Q: The target is a peptidase from an Oscillospiraceae bacterium.

Target sequence: MAKMILSSCDFRNSESAKCIYDHLPLPVDQCKVLYFPNEKATEGAIKSKKFHQRLSEFGFSKENIYVFNYFSPAEFDVNTHIDVIYISGGNTFGTMKRIKESGAETIILDCISHGAMYIGGSAGAHIASRSIHHVAKYDHDTYGLTDFSGLCLLDGVLICHYSNLREKDYIALIEAGEQNVIKLQDQDYIVFDI

Starting minibinder: IRRPLADLRFLSDDDELVRIVEYNNGDGAREIVLLRRSDGSVLALVFDSNGELVRSVEFPPGERDPAVRIIAVLAAEAARRRRR

Modelled complex:
């Protein structure tokens, strides 16, 4: 069964990173990873070695790193075997907009259906849920997105980077009737079979 | 899971494994085993990093997603403990 690891900080916190490494299906330097950059990545950055270098610092071998190009989605060969889907930080709405408009959602879900592990940090954790609408209270300048559905890998909503400052957001969700609200502090993570 | 389910004598042979979930709240890793009972209810068993059962919660039949519910409850409890 595929696994999903959701956290506030993914590889950027020692506790969530250890969880990720402990659950990889292969040694990290043998895993094929498909990385989805955040909403600010230019096509130039995607075509450069920037993200290959970044992921190699986490231990992936550069030849096994695939960076999704939202601007030219057909560059990704859909027959490529992928061990890990990785989506990290950035603006949740901007990243999800790129995913929906490029057709990447179908690619992500197809990889997962063939056993790929999903690693979501911060924005990548939020988009795994049923909906990202609750995140709108943090960022109103993303109203260009008309479909707030997430990847629907989890029937609930997350508050990443939780602290006392976000308790009011938690209370608002509970009062609006959401039963399944998960608070993730910077070191926190969850692991699901999907 | 780190400990075989057979060691848990209160489990029925009819209990069916639904899902294994992990959660970390800063107090160490938790492993959560969800079992469907014959009446349709779901029993969530929470183990600490030493394999000790530290909590159990039963959800009625038809609960939409007890795995997410139990994680949400545990996360809220851990946050309250750290503030105290």
């Amino acid at each position: 069964m595929a696994k999903m690891i959701l956290s506030s900080c993914d590889f950027r916190n020692s506790e969530s990173a250890k969880c990720i490494y402990d659950h990889l299906p292969l040694p990290v330097d043998q895993c094929k990873v498909l990385y989805f950059p955040n909403e600010k990545a230019t096509e130039g950055a995607i075509k450069s070695k920037k993200f290959h270098q970044r992921l190699s610092e986490f231990g992936f071998s550069k030849e096994n790193i695939y960076v999704f190009n939202y601007f030219s989605p057909a560059e990704f060969d859909v027959n490529t075997h992928i061990d890990v889907i990785y989506i990290s930080g950035g603006n949740t709405f901007g990243t999800m907009k790129r995913i929906k408009e490029s057709g990447a959602e179908t690619i992500i879900l197809d990889c997962i259906s063939h056993g790929a592990m999903y690693i979501g940090g911060s924005a990548g954790a939020h988009i795994a849920s049923r909906s990202i609408h609750h995140v709108a209270k943090y960022d109103h300048d993303t109203y260009g997105l008309t479909d707030f559905s997430g990847l629907c890998l989890l029937d609930g909503v997350l508050i990443c980077h939780y602290s006392n400052l976000r308790e009011k957001d938690y209370i608002a969700l509970i009062e609006a009737g959401e039963q399944n609200v998960i608070k993730l502090q910077d070191q926190d993570y969850i692991v699901f079979d999907i | 899971i780190r400990r075989p389910l057979a060691d848990l004598r209160f489990l029925s042979d009819d209990d069916e494994l639904v899902r294994i979930v992990e959660y970390n709240n800063g107090d160490g890793a938790r492993e959560i085993v969800l079992l469907r009972r014959s009446d349709g209810s779901v029993l969530a068993l929470v183990f600490d990093s030493n394999g000790e059962l530290v909590r159990s919660v039963e959800f009625p039949p038809g609960e939409r997603d007890p795995a997410v519910r139990i994680i949400a409850v545990l996360a809220a409890e851990a946050a309250r403990r750290r503030r105290r």

A: All structures and shifts in binding here are computed predictions, unconfirmed by measurement.

Q: Is I20T, in the binder's first strand, expected to keep, gain or lose binding?

A: The starting design has no reliable placement on the target, so I20's contacts are unknown. The variant is likely to gain binding and becomes the best design so far. T20 hydrogen-bonds to target D193, which an isoleucine side chain cannot do, and this may help position the strand.

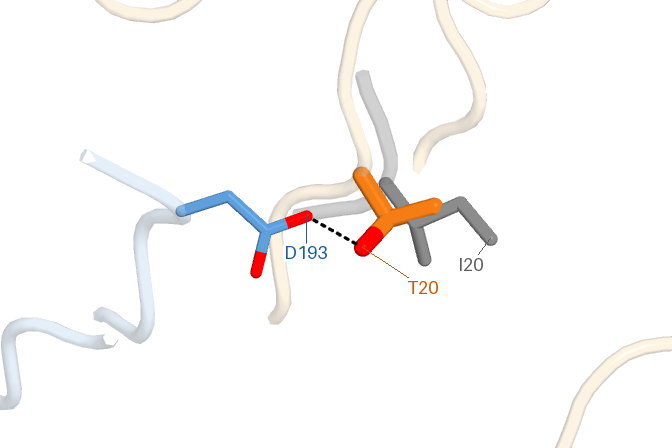
I20T beside target D193, with the old side chain gray, the new one orange and target residues blue. These views use one predicted model apiece and draw its polar contacts as dashes; the text goes by what most predictions agree on, which may be fewer bonds.

Q: Binder G26, in a loop, grazes target D188. Does adding G26S make binding tighter or looser?

A: Much tighter, by prediction, so S26 is carried forward. It only brushes target Q185. Elsewhere, binder R19 meets target M1 and hydrogen-bonds to the backbone of target A2, binder A72 meets target N180, and binder R19 and T20 each lose a hydrogen bond to target D193. Serine is less flexible than glycine and may help indirectly by shaping the loop.

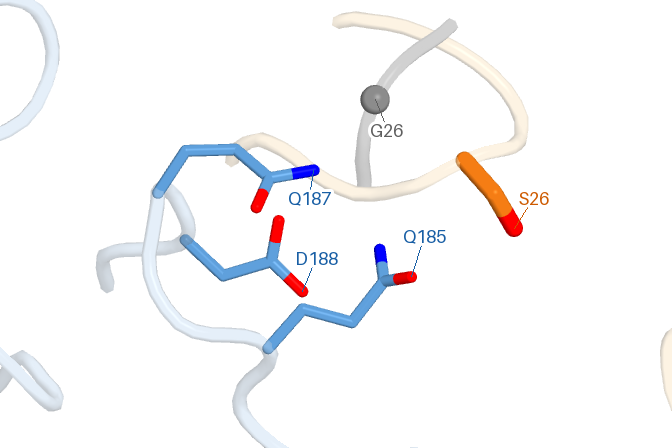
G26S with target Q185, Q187 and D188.

Q: A75, in the binder's helix, lightly touches target Y170 and K183. Does A75R leave binding better or worse?

A: Far worse in the model, so it is set aside. R75 forms a salt bridge with target D188 and a hydrogen bond to the backbone of target K183. However, binder N24 loses its backbone pairing with target Y189, and binder R19 leaves target M1 and A2 for D193. Those losses may outweigh the local gains.

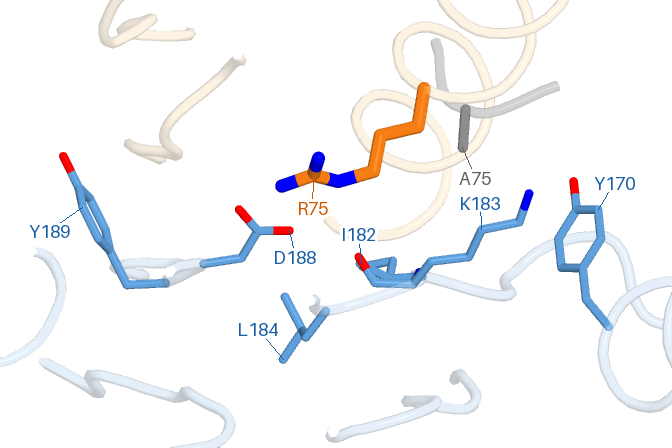
A75R with target residues including Y170, K183 and D188.

Q: Binder V21, in the strand, rests on target F192, and binder A72, in the helix, on target N180. Is V21A/A72Y likely to strengthen binding?

A: No, it is predicted to weaken it greatly, and neither change stays. The binder can no longer be placed reliably. Lost hydrophobic contact or crowding by tyrosine could be responsible, but this variant cannot separate them.

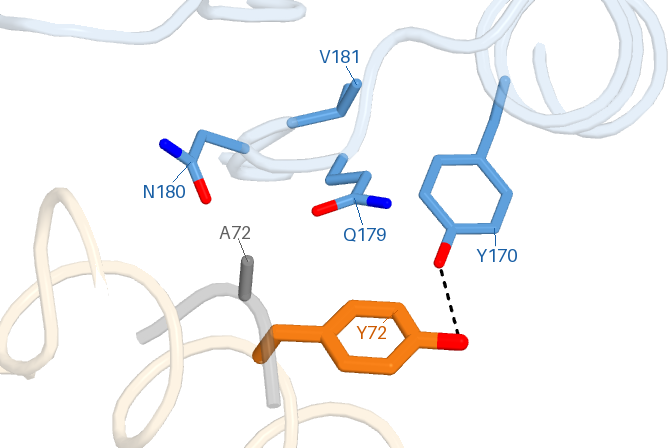
The A72Y change of V21A/A72Y, with target Y170, Q179, N180 and V181.

Q: Binder Y23, in the strand, lies against target I190, while binder A75 still skims target Y170 and K183. Does Y23V/A75R gain or lose affinity?

A: It gains predicted affinity, and both changes join the best design so far. V23 keeps the contact with target I190, while R75 sits near the like charge of target K183. Binder R64 gains a salt bridge with target E178 and a backbone hydrogen bond to target N180, against which binder R69 replaces A72. Since A75R alone does badly, the smaller, strand-favoring valine probably lets the binder settle differently, though its effect without R75 is unknown.

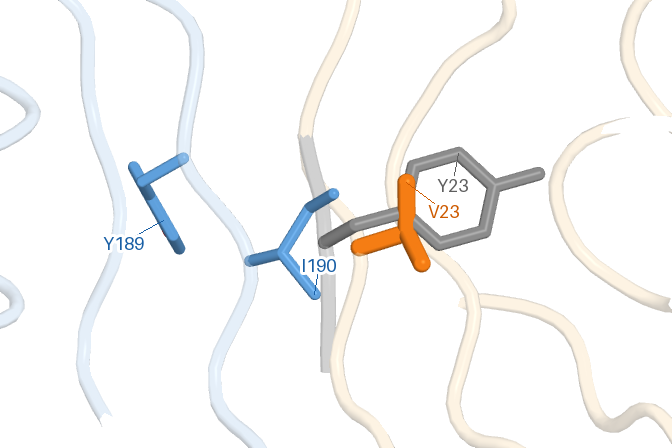
The Y23V change of Y23V/A75R, with target Y189 and I190.

Q: A67, in the binder's helix, contacts target F192. Does A67T improve the fit?

A: No, modelled binding worsens sharply, and alanine stays. T67 still touches target F192, but binder R19 loses target M1, A2 and F192 and bonds to the D193 backbone instead. The larger, branched threonine may crowd this spot.

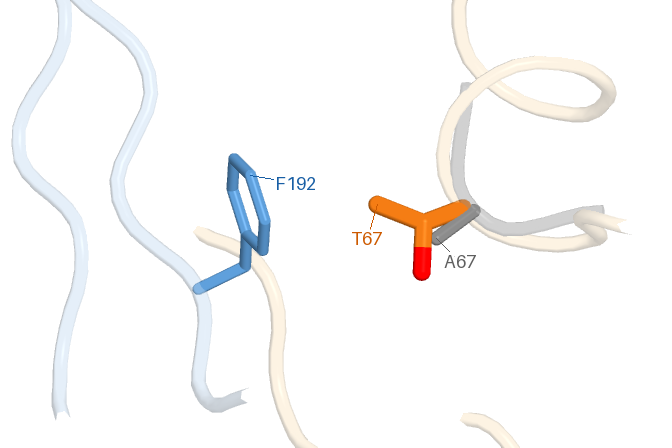
A67T with target F192.

Q: Binder A72 now only skims target Q179, N180 and V181. Is A72Y alone expected to keep, gain or lose binding?

A: It is expected to lose a great deal, and is dropped. Y72 reaches target I174, while binder R19 again leaves target M1, A2 and F192 and, along with binder T20, hydrogen-bonds to target D193. Accommodating the ring on the helix seems to shift the strand too.

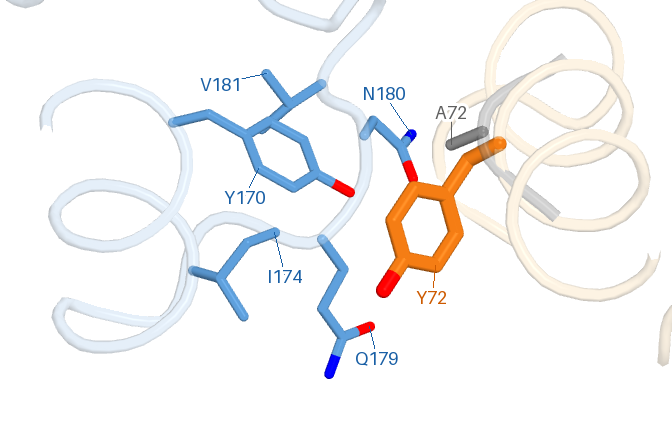
A72Y with target Y170, I174, Q179, N180 and V181.

Q: Binder D65, in the loop before the helix, lies against target D155 and hydrogen-bonds to its backbone. Does D65T bind more tightly or more loosely?

A: Far more loosely, by prediction, so D65 remains. No dependable bound arrangement emerges. Threonine may lack the geometry or charge for that backbone bond.

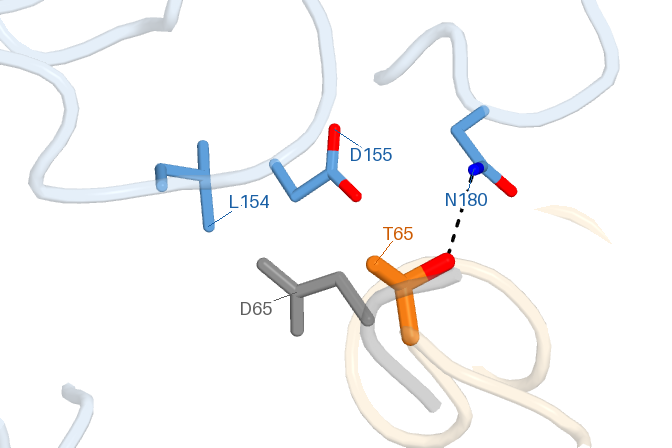
D65T with target L154, D155 and N180.

Q: In the binder's helix, V68 nestles among target L154, N180, I182 and F192, while L74 has no consistent target contact. Is binding better or worse with V68G/L74I?

A: Computed binding is far worse, with no trustworthy placement, and both changes are discarded. Glycine removes a hydrophobic side chain and tends to destabilize helices, which could explain the loss, but L74I may also contribute.

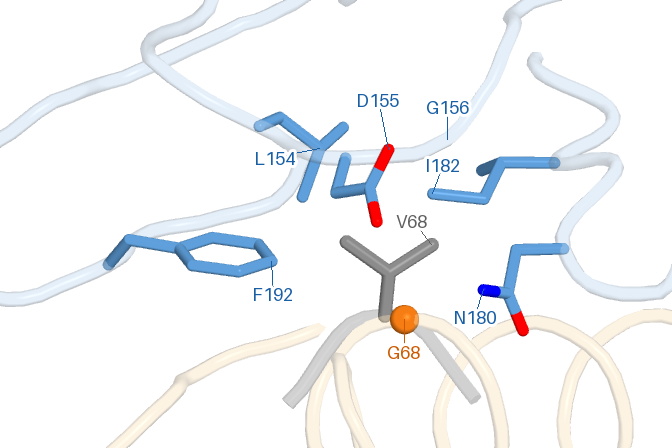
The V68G change of V68G/L74I, with target residues including L154, N180, I182 and F192.

Q: Binder R69, also in the helix, leans on target Q179 and N180. Is R69A likely to strengthen binding?

A: No, predicted binding is much weaker, so R69 stays. Alanine scarcely reaches target N180. Binder E63 gains a hydrogen bond to that residue, but binder R64 loses its own, and binder R19 trades target M1 and A2 for D193. The long arginine may brace the helix against this target loop.

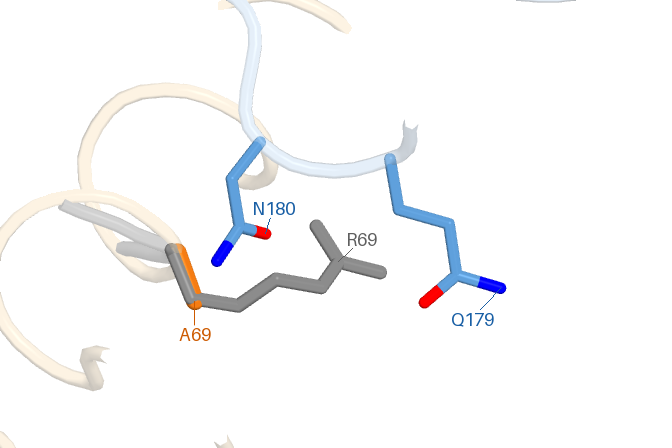
R69A with target Q179 and N180.

Q: R19, in the binder's strand, touches target M1, F192 and I194 and hydrogen-bonds to the backbone of target A2. Does R19K gain or lose affinity?

A: It loses predicted affinity and is not kept. K19 rests against target D193 instead. The charge is unchanged, so arginine's reach and flat, hydrogen-bonding tip probably matter.

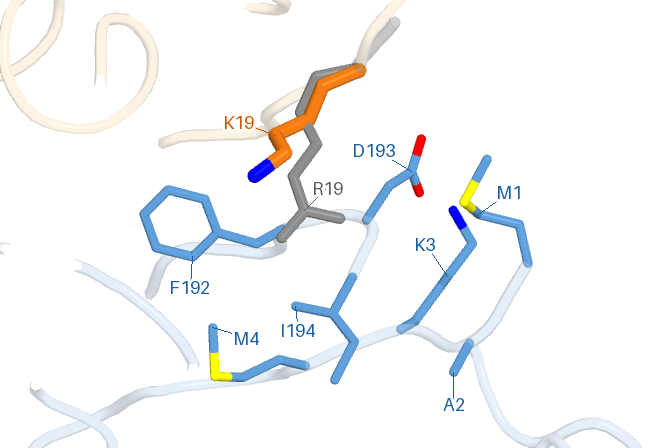
R19K with target residues including M1, A2, F192, D193 and I194.

Q: Binder R75 sits near target K183, both positively charged. Does R75Q improve complementarity?

A: Not overall: modelled binding is about the same, and the best design so far keeps R75. Q75 contacts target I182 and K183 and hydrogen-bonds to the latter's backbone. These contacts look more favorable and do not explain the lack of gain.

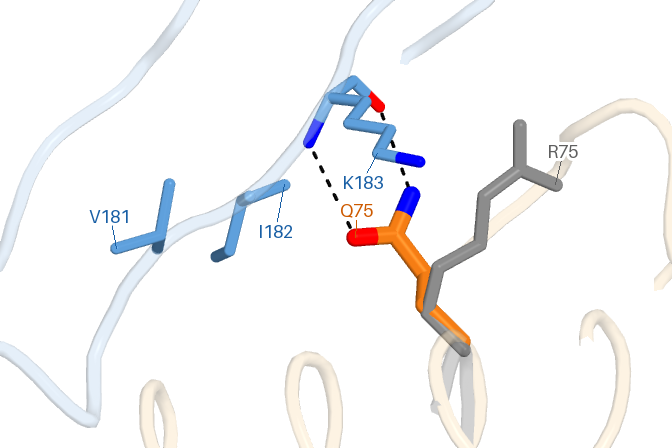
R75Q with target V181, I182 and K183.

Q: Binder N24, in the strand, hydrogen-bonds to target E15 and lies against target Y189, pairing with its backbone. Should N24R keep, gain or lose binding?

A: It is predicted to lose binding heavily, so N24 stays. The binder has no well-defined position. Although arginine could in principle pair with target E15, it may be too long to fit where asparagine does.

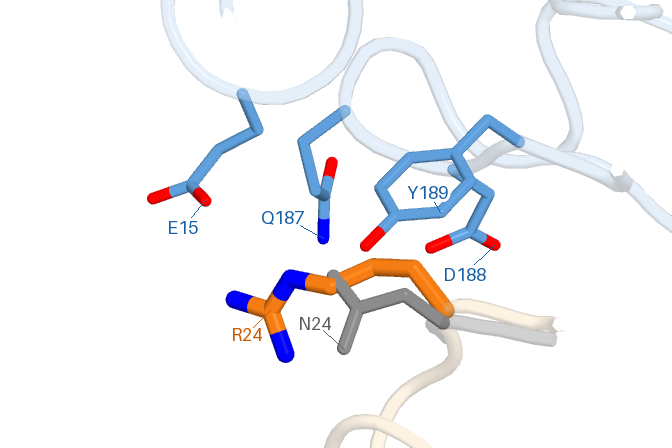
N24R with target E15, Q187, D188 and Y189.

Q: Given binder R19's contacts with target M1, A2, F192 and I194, does R19A bind more tightly or more loosely than the best design so far?

A: Much more loosely in the model, and arginine is retained. A19 keeps only target I194, and binder R64 loses contacts with target D155, E178 and N180. Together with R19K, this suggests that arginine helps seat the wider interface.

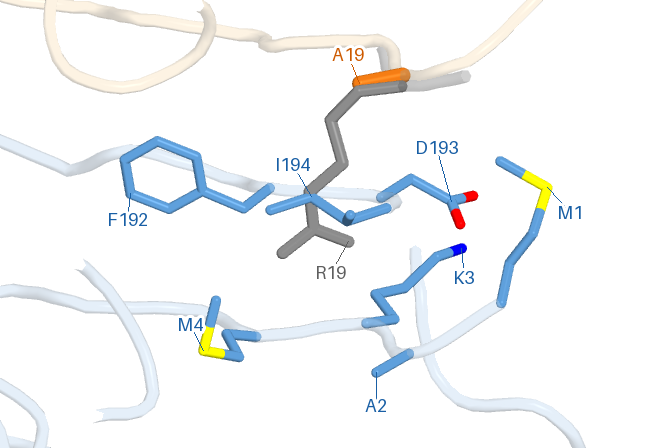
R19A with target residues including M1, A2, F192 and I194.

Q: Binder D65 touches target D155 and bonds to its backbone. Does D65N leave binding better or worse?

A: Far worse, by prediction, with no reliable bound position, so D65 stays. Asparagine is nearly the same shape but neutral. As threonine also does badly, the charged carboxylate is probably what counts.

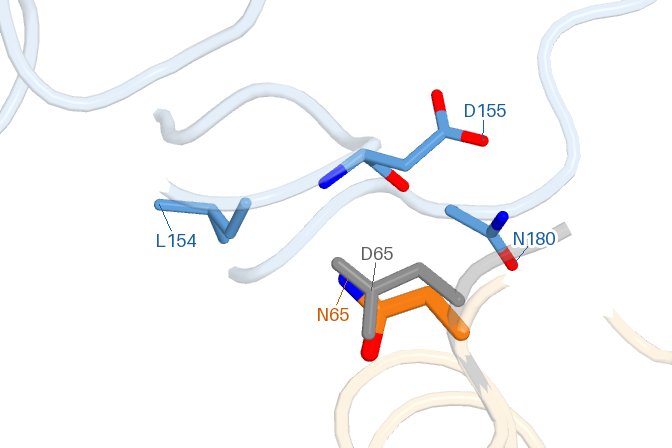
D65N with target L154, D155 and N180.

Q: Which design is best overall?

A: The one carrying I20T/Y23V/G26S/A75R, which has a confidently modelled interface and is predicted to bind far better than the start.

Its sequence: IRRPLADLRFLSDDDELVRTVEVNNSDGAREIVLLRRSDGSVLALVFDSNGELVRSVEFPPGERDPAVRIIAVLRAEAARRRRR

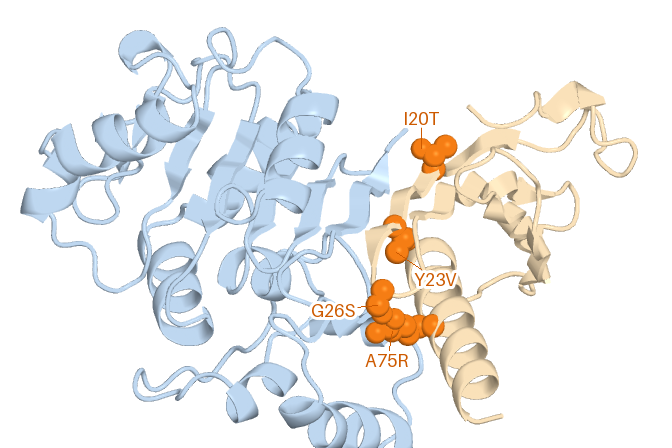
The final complex, with the target pale blue, the binder pale orange and side chains that differ from the start as orange spheres.

Q: What does this target want from a binder?

A: The predictions favor a strand that pairs with the target's backbone, through binder T20, E22 and N24 opposite target D193, V191 and Y189. Along that strand, they favor arginine at 19 to reach both ends of the target chain, threonine over isoleucine at 20, and a compact, polar asparagine at 24 for target E15. Valines at 21 and 23 cover target F192 and I190, and serine is preferred to glycine at binder 26.

Beside the strand, binder A67, V68 and I71 cover the hydrophobic patch formed by target L154, I182, I190 and F192. The predictions favor small side chains at binder 67 and 72, aspartate at 65 and arginine at 69, with binder R64 forming salt bridges to target D155 and E178. Binder 75 accepts arginine or glutamine when V23 is present.

They disfavor added bulk at binder 24, 67 or 72, shortening R19 or R69, and neutralizing D65. A new local contact tends not to pay when it comes with binder R19 pulling away from target M1 and A2.